# Antibody variants against a DsrE family protein

The target is a DsrE family protein from Nitrospirota: MKRKVGFLLALPPNDPSAATVQGLAQAALQAGHEVYLYLIDEGVKNMPEAGYLALAREGAKVFVCAYGCQQHHVPTDSVDPAVSLCGLVVLSGLIDACDPFLSFT

The starting antibody Fv, with heavy (HC) and light (LC) chains each numbered sequentially: VH: EVTLKESGPALVKPTQTLTLTCTFSGFSLSTSGVDAGWIRQPPGKALEWLANIYGWGFTGYNPSLKNRLTISKDTSKNQVVLTMTNMDPVDTATYYCARLDQDVFAVWGQGTMVTVSS VL: DIQMTQSPSSLSASVGDRVTITCLASEEILEFLAWYQQKPGKAPKLLIYAADTLESGVPSRFSGSGSGTDYTLTISSLQPEDFATYYCQQYFHFPWTFGGGTKVEIK

The two are predicted to dock like this:
Amino acid sequence: MKRKVGFLLALPPNDPSAATVQGLAQAALQAGHEVYLYLIDEGVKNMPEAGYLALAREGAKVFVCAYGCQQHHVPTDSVDPAVSLCGLVVLSGLIDACDPFLSFT
Amino acid sequence: EVTLKESGPALVKPTQTLTLTCTFSGFSLSTSGVDAGWIRQPPGKALEWLANIYGWGFTGYNPSLKNRLTISKDTSKNQVVLTMTNMDPVDTATYYCARLDQDVFAVWGQGTMVTVSS
Amino acid sequence: DIQMTQSPSSLSASVGDRVTITCLASEEILEFLAWYQQKPGKAPKLLIYAADTLESGVPSRFSGSGSGTDYTLTISSLQPEDFATYYCQQYFHFPWTFGGGTKVEIK
């Protein structure tokens, strides 16, 4: 059954959760689910990682907190078109719409 | 209350750079959290999103026009500025600026018509 | 890019009629949808955001509904001042995109 699977990632690329989220999101895509991924806080540092860019290009909807990018000095002037910079407005909608919604903080 | 007004040339020649300004009245752009964008509308056609600028400094551009657009703020003049390079007759449109409230265009300027012709 | 398809492209209705305009998104937009009204020679005016939330000062005869990819603007009792073109817009994913518009004529 096709589901809307949401992920919130607040942890940087060197945290084991980054690999876990990437693997879960990839598996969900292969199972035919819609995948929504929101990178917040230190999680914004995953935005330039090849694995996360590949997820976006494979059909995952990847959102990056623009405020988090400012706070953690992640450049936003050359963001890959497959990734969407946004504020918290989108996150509230993802929490409401996704089942399951999995938080990695 | 807060109003916005677009200003700039009504006529530009092909290949020229267009500079449009959006002047805010009743509000200071030095106040944090002010977000704005630009939208255009060719005569008789639908609206097209061009660019956003957010109070925290982020800028977003329509990727179909990304290499041609720059959006910035001039807080000393209370203005948001859009530049668009290499103008072409297909860029003939009314250009609007608008204030964003939580990612929605809540307050619009009256628009300025820009014709691109030799 | 998320394409927004409005229907009908135009309609004619009488004062007092119930008018329904539809907006179809090419993919899920999670109710991040706005409706604008534009009168001839004027700038657009925000009517509805978040698919169903009425902007302050907008008459209650306007309502929005929908979810997923299918959204609707309803005018419950058309008034002479509602003669305008209506646009939907998604603000879920960049680039933000508008529908092609629906022209409402009173006849």
């Amino acid at each position: 059954m096709k589901r809307k699977v949401g992920f919130l990632l607040a942890l940087p690329p060197n945290d084991p959760s980054a690999a876990t989220v990437q693997g879960l999101a990839q598996a969900a895509l292969q199972a035919g689910h819609e995948v929504y991924l929101y990178l917040i806080d230190e999680g914004v540092k995953n935005m330039p990682e090849a694995g996360y860019l590949a997820l976006a290009r494979e059909g995952a909807k990847v959102f990056v907190c623009a405020y988090g990018c400012q706070q953690h000095h992640v450049p936003t002037d050359s963001v890959d078109p497959a990734v969407s910079l946004c504020g918290l407005v989108v996150l509230s909608g993802l929490i409401d719409a996704c089942d399951p919604f999995l938080s990695f903080t | 209350e807060v109003t916005l007004k677009e200003s700039g040339p009504a006529l530009v020649k092909p290949t020229q750079t267009l500079t449009l300004t959006c002047t805010f009245s009743g509000f200071s752009l030095s106040t944090s959290g002010v977000d704005a964008g630009w939208i255009r509308q060719p005569p008789g056609k639908a609206l097209e999103w061009l660019a956003n600028i957010y109070g925290w400094g982020f800028t977003g551009y329509n990727p179909s026009l990304k290499n041609r657009l720059t959006i910035s703020k001039d807080t000393s003049k209370n203005q948001v500025v859009l530049t668009m390079t290499n103008m072409d007759p297909v860029d003939t449109a009314t250009y609007y600026c608008a204030r964003l409230d939580q990612d929605v265009f809540a307050v619009w300027g009256q628009g300025t018509m820009v014709t691109v012709s030799s | 890019d998320i394409q927004m398809t409005q229907s009908p492209s135009s309609l004619s209705a009488s004062v007092g009629d119930r008018v329904t305009i539809t907006c179809l998104a090419s993919e899920e937009i999670l109710e991040f949808l706005a409706w604008y009204q534009q009168k001839p020679g004027k700038a657009p005016k925000l009517l509805i955001y978040a698919a169903d939330t009425l902007e302050s000062g907008v008459p209650s005869r306007f309502s929005g509904s929908g979810s997923g990819t299918d959204y609707t603007l309803t005018i419950s009792s058309l008034q002479p001042e509602d003669f305008a073109t209506y646009y939907c817009q998604q603000y879920f994913h960049f680039p933000w995109t508008f529908g092609g518009g629906t022209k409402v004529e009173i006849k």

All structures here are computer models, and the binding effects are predicted from them, not measured.

## 1. LC Phe92Leu

LC Phe92, in CDR-L3, rests against target Phe63 and Val90. Does leucine send predicted binding up, down, or nowhere?

Up, and this variant becomes the working design. Leucine meets the same hydrophobic pair, so the contacts alone don't explain the gain.

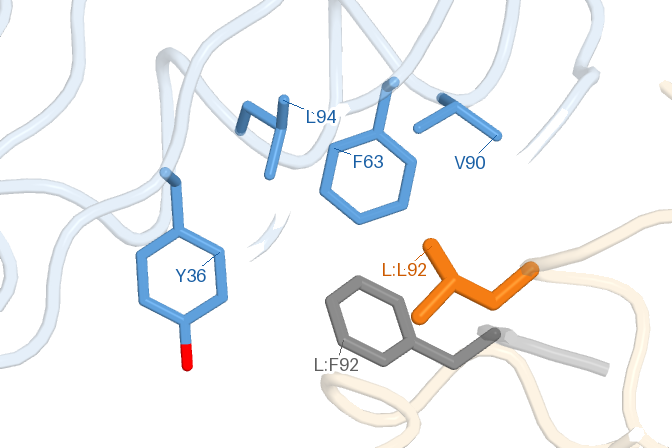
LC Phe92Leu near target Phe63 and Val90, with the old side chain gray, the new one orange and target residues blue. Throughout, dashed lines are the polar contacts of just the one model drawn; the text counts only contacts that most of the models share.

## 2. HC Gln102Met

HC Gln102, in CDR-H3, grazes target Val89. Does methionine loosen the binder's predicted hold?

No, the modelled hold is about the same, and glutamine stays. Methionine sits more fully against Val89, but LC Phe94 loses its backbone hydrogen bond to target Leu85, possibly offsetting the gain.

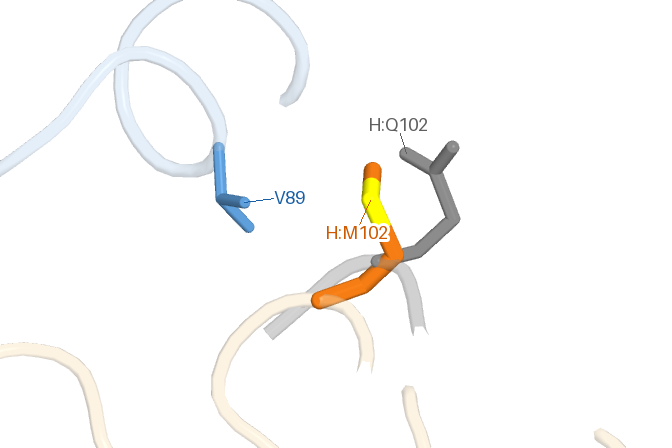
HC Gln102Met beside target Val89.

## 3. HC Asp103Leu

HC Asp103, in CDR-H3, lies against target Val89. Does leucine raise predicted binding?

It doesn't; it lowers it sharply, and the binder cannot be placed reliably. Leucine looks a natural partner for valine, so aspartate may have another role, perhaps shaping the loop.

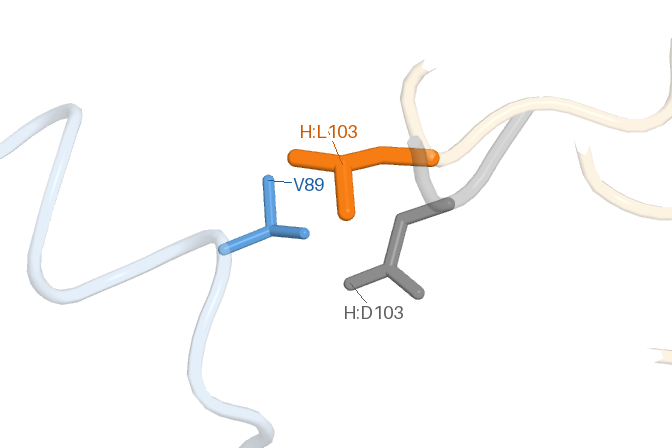
HC Asp103Leu laid onto the earlier pose, beside target Val89.

## 4. LC Phe32Asp

LC Phe32, in CDR-L1, covers target Val89, Val90 and Gly93. Any binding benefit from aspartate?

None. It is a large predicted liability, leaving no trustworthy bound model. This nonpolar helical surface probably cannot compensate for burying a charge.

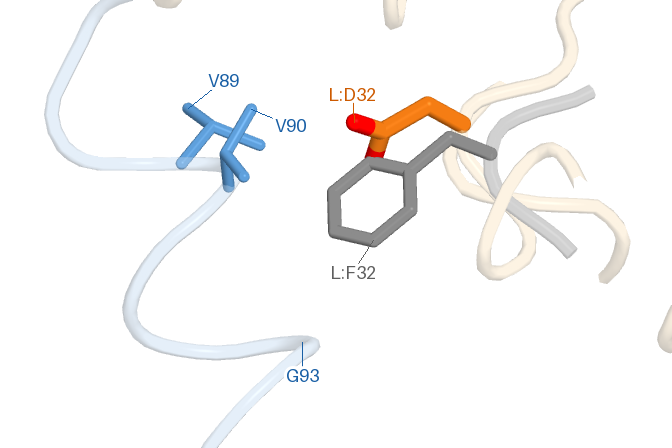
LC Phe32Asp with target Val89, Val90 and Gly93.

## 5. HC Trp56Tyr

HC Trp56, in CDR-H2, leans on target Tyr67. Up, down, or flat: where does tyrosine take predicted binding?

Far up, and the substitution joins the working design. Tyrosine keeps that contact, adds a backbone hydrogen bond with Tyr67 and reaches target Leu88. HC Thr59 also gains a backbone hydrogen bond with target Gln70. The smaller, polar-tipped ring may let the loop settle better.

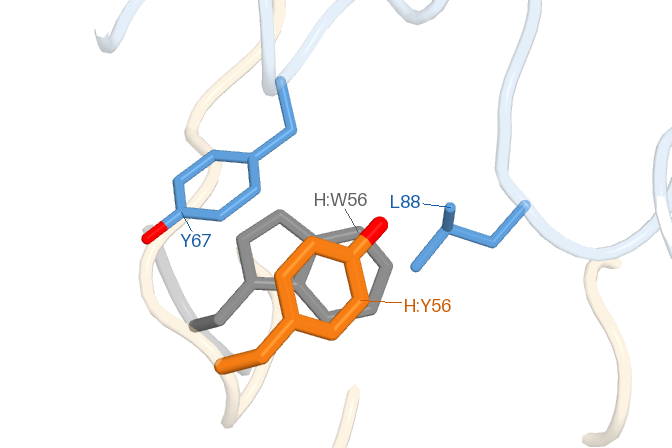
HC Trp56Tyr with target Tyr67 and Leu88.

## 6. LC His93Ile

LC His93, in CDR-L3, touches and hydrogen-bonds to target Ser84. Does isoleucine weaken the predicted hold?

No, it is essentially unaffected, and the working design stands. Isoleucine loses the bond but still touches Ser84 and adds target Phe63, apparently an even trade.

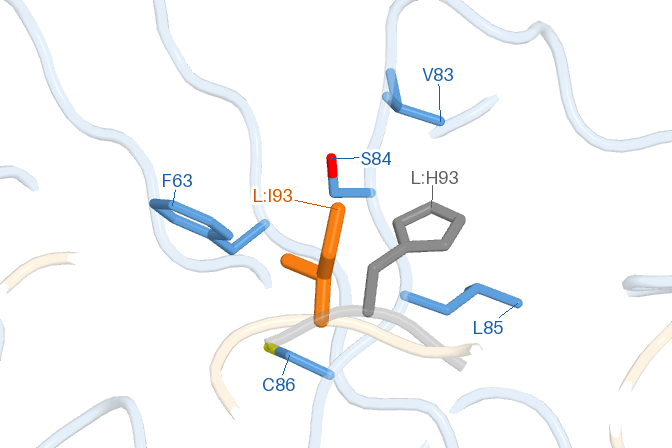
LC His93Ile near target Phe63 and Ser84.

## 7. LC Phe94Pro

LC Phe94, in CDR-L3, contacts target Ala66, Leu85 and Cys86, and its backbone hydrogen-bonds to that of Leu85. Does proline improve predicted binding?

It doesn't; it lowers it greatly. The binder shifts, proline meets only target Ser84, and HC Tyr56 and Gly57 lose their hydrogen bonds to the target. Proline lacks an amide hydrogen and restricts the backbone, which probably prevents pairing with the target's strand.

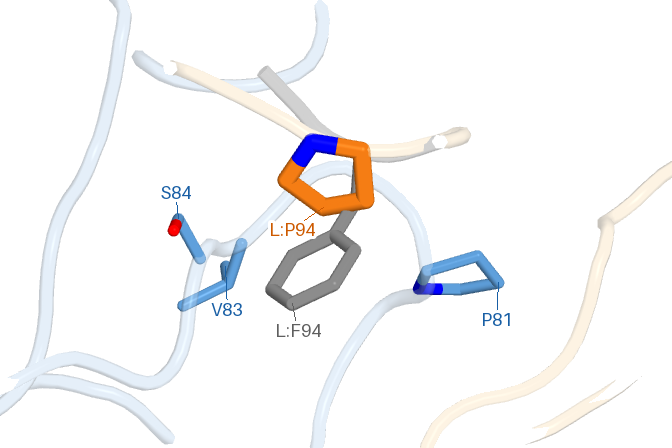
LC Phe94Pro near target Pro81, Val83 and Ser84, with the old binder laid onto the new pose.

## 8. LC Leu92Val and LC His93Ala

LC Leu92 touches target Phe63 and Val90, while LC His93 hydrogen-bonds to target Ser84. Any benefit from valine and alanine, respectively?

Yes, a predicted benefit, and both enter the working design. Valine keeps only Phe63, and alanine just brushes target Ser84 and Leu85. Smaller side chains may ease crowding, though this variant alone cannot credit either substitution.

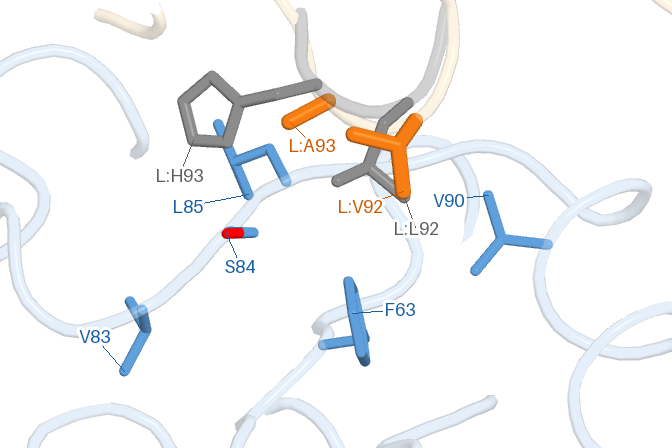
LC Leu92Val and His93Ala with target Phe63, Ser84, Leu85 and Val90.

## 9. HC Tyr56Phe and HC Asp103Asn

HC Tyr56 engages target Tyr67 and Leu88, and HC Asp103 meets target Val89. With phenylalanine and asparagine in their places, is predicted binding up, down, or flat?

Far down, with no dependable placement of the binder. Losing the hydroxyl, the charge, or both could be responsible.

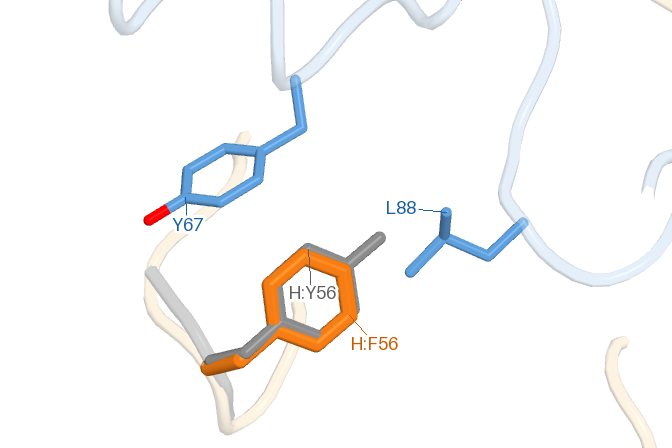
HC Tyr56Phe laid onto the earlier pose, near target Tyr67 and Leu88.

## 10. HC Tyr56Asp

HC Tyr56 lies against target Tyr67 and Leu88, hydrogen-bonding to the former. Does aspartate reduce the hold?

Yes, the predicted hold is reduced. Aspartate only skims Tyr67, without the bond, and HC Gly57 loses its hydrogen bond to target Gln70. A short, charged side chain probably cannot replace the ring's packing.

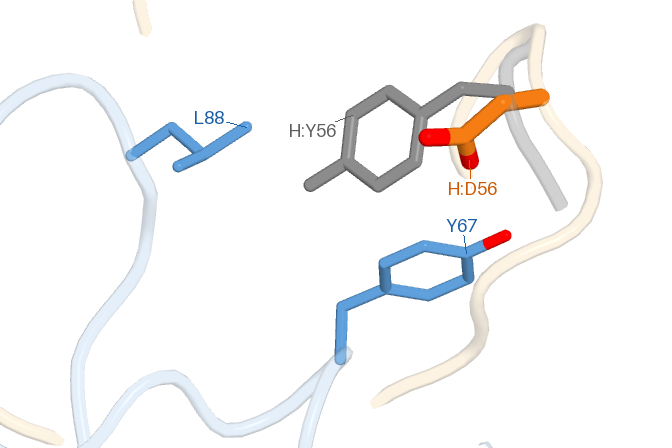
HC Tyr56Asp with target Tyr67 and Leu88.

## 11. HC Gly57Met

HC Gly57, in CDR-H2, makes a backbone hydrogen bond with target Gln70. Does methionine raise predicted binding?

It doesn't; it lowers it. That bond survives, but the one between HC Tyr56 and target Tyr67 disappears. Glycine's flexibility may help position its neighbour.

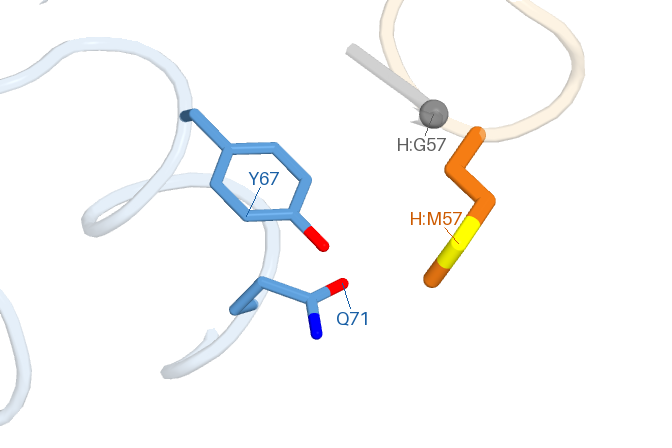
HC Gly57Met near target Tyr67 and Gln71.

## 12. HC Phe58Ile

HC Phe58, in CDR-H2, spans target Ala66, Tyr67 and Gln70. Any binding benefit from isoleucine?

None; the predicted cost is large. The Ala66 contact goes, as do the hydrogen bonds from HC Tyr56 and Gly57. The flat ring probably braces the loop against this helix better than a branched side chain.

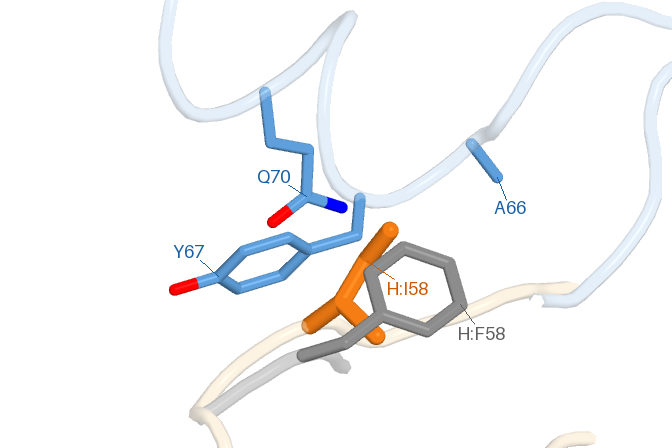
HC Phe58Ile with target Ala66, Tyr67 and Gln70.

## 13. HC Gln102Val and LC Phe94Met

HC Gln102 brushes target Val89, and LC Phe94 covers target Ala66, Leu85 and Cys86. With valine and methionine, respectively, is predicted binding up, down, or flat?

Down. Valine makes fuller contact with Val89. Methionine preserves the backbone bond to Leu85 but nestles only against Ala66. Lost aromatic packing is a plausible cause, although neither substitution is isolated.

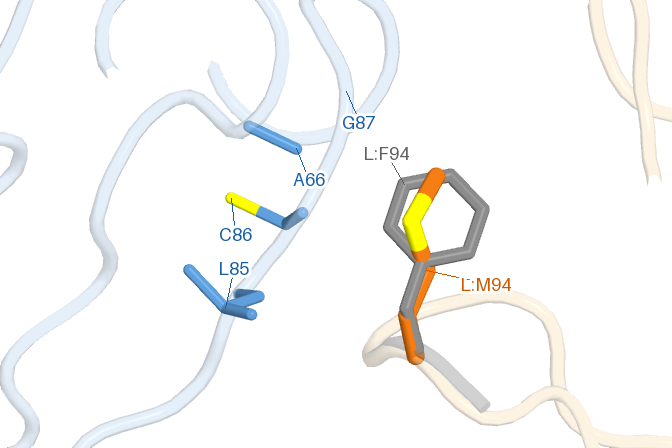
LC Phe94Met with target Ala66, Leu85 and Cys86.

## 14. LC Phe94Pro

LC Phe94, now following LC Val92 and Ala93, still pairs with the backbone of target Leu85. Does proline reduce the hold in this setting?

Yes, the predicted hold falls steeply, and no reliable binding arrangement emerges. As in variant 7, losing both the ring and the backbone donor is the likely reason.

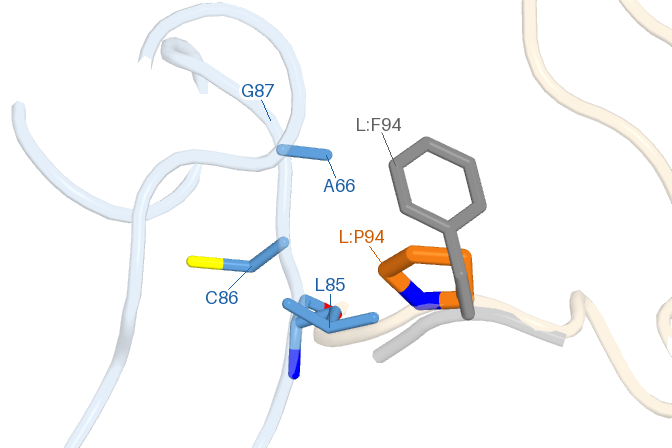
LC Phe94Pro laid onto the earlier pose, near target Ala66, Leu85 and Cys86.

## 15. LC Val92Leu

LC Val92 touches target Phe63. Does returning to leucine raise binding?

It doesn't; predicted binding is flat, and valine stays. Leucine regains target Val90 to no clear effect, suggesting that LC His93Ala supplies most of the gain in variant 8.

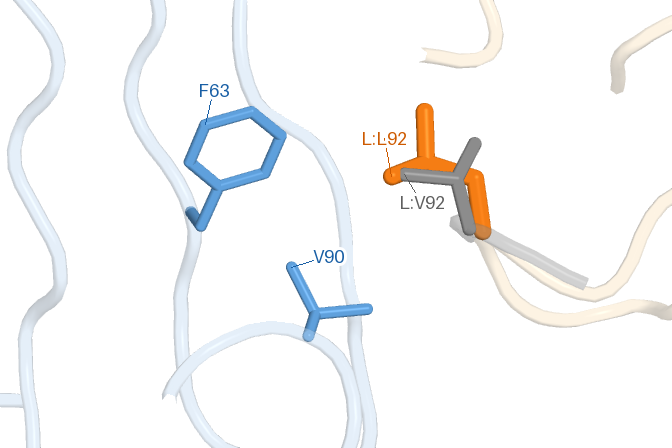
LC Val92Leu with target Phe63 and Val90.

## 16. LC Glu27Asp and LC Val92Trp

LC Glu27, in CDR-L1, grazes target Ser84, while LC Val92 meets target Phe63. Any benefit from aspartate and tryptophan, respectively?

None. The pair is a major predicted liability. Aspartate forms a salt bridge with target Lys61, and tryptophan adds target Val90 and Leu94. However, LC Leu30 loses Phe63, and LC Glu28 approaches target Glu34. Crowding and charge repulsion may outweigh the new contacts.

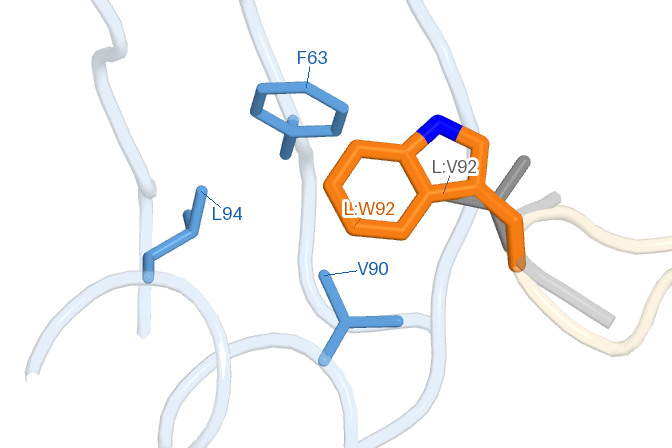
LC Val92Trp with target Phe63, Val90 and Leu94.

## 17. HC Asp103Ser and LC Ala93Leu

HC Asp103 rests on target Val89, and LC Ala93 skims target Ser84 and Leu85. With serine and leucine in their places, is predicted binding up, down, or flat?

Far down. Serine keeps Val89, while leucine presses against target Phe63 and Ser84, and LC Leu30 loses Phe63. Added bulk or the missing charge could be responsible; every variant replacing HC Asp103 fares much worse.

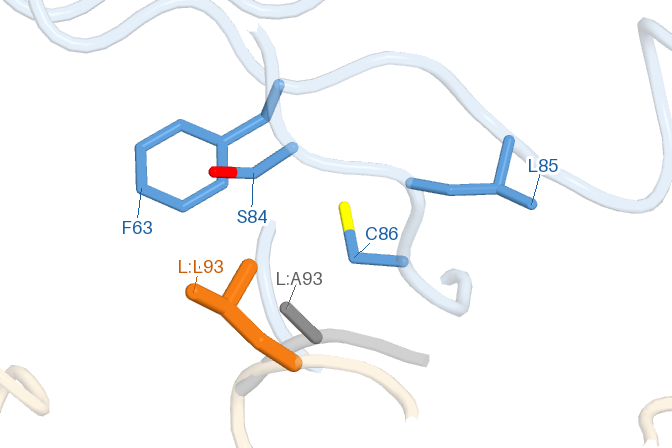
LC Ala93Leu near target Phe63 and Ser84.

## What this target wants

The best design is variant 8, predicted to bind far better than the start, with a confidently modelled interface.

Its sequence carries HC Trp56Tyr, LC Phe92Val and LC His93Ala: VH: EVTLKESGPALVKPTQTLTLTCTFSGFSLSTSGVDAGWIRQPPGKALEWLANIYGYGFTGYNPSLKNRLTISKDTSKNQVVLTMTNMDPVDTATYYCARLDQDVFAVWGQGTMVTVSS VL: DIQMTQSPSSLSASVGDRVTITCLASEEILEFLAWYQQKPGKAPKLLIYAADTLESGVPSRFSGSGSGTDYTLTISSLQPEDFATYYCQQYVAFPWTFGGGTKVEIK

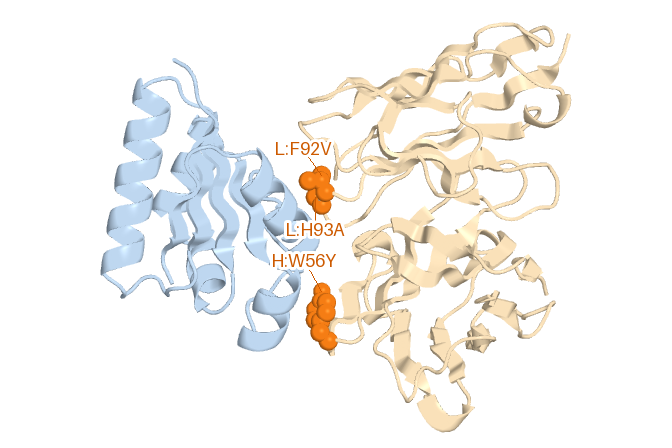
The final complex, with the target pale blue, the binder pale orange and side chains that differ from the start as orange spheres.

Along the target helix bearing Ala66, Tyr67 and Gln70, the predictions favor HC Tyr56, Gly57 and Phe58: two aromatic rings around a flexible residue, supported by a hydrogen bond from HC Thr59. At target Leu85, they favor LC Phe94, which offers both a ring and backbone pairing.

They also favor hydrophobic cover from LC Leu30 on target Tyr36 and Phe63, and from LC Phe32 on target Val89 and Val90, with HC Asp103 retained alongside. LC position 92 does best with valine or leucine, and LC position 93 apparently with a small side chain.

The predictions argue against aspartate at LC 32 or HC 56, proline at LC 94 and, less certainly, added bulk at LC 92 or 93, even when it brings more contacts.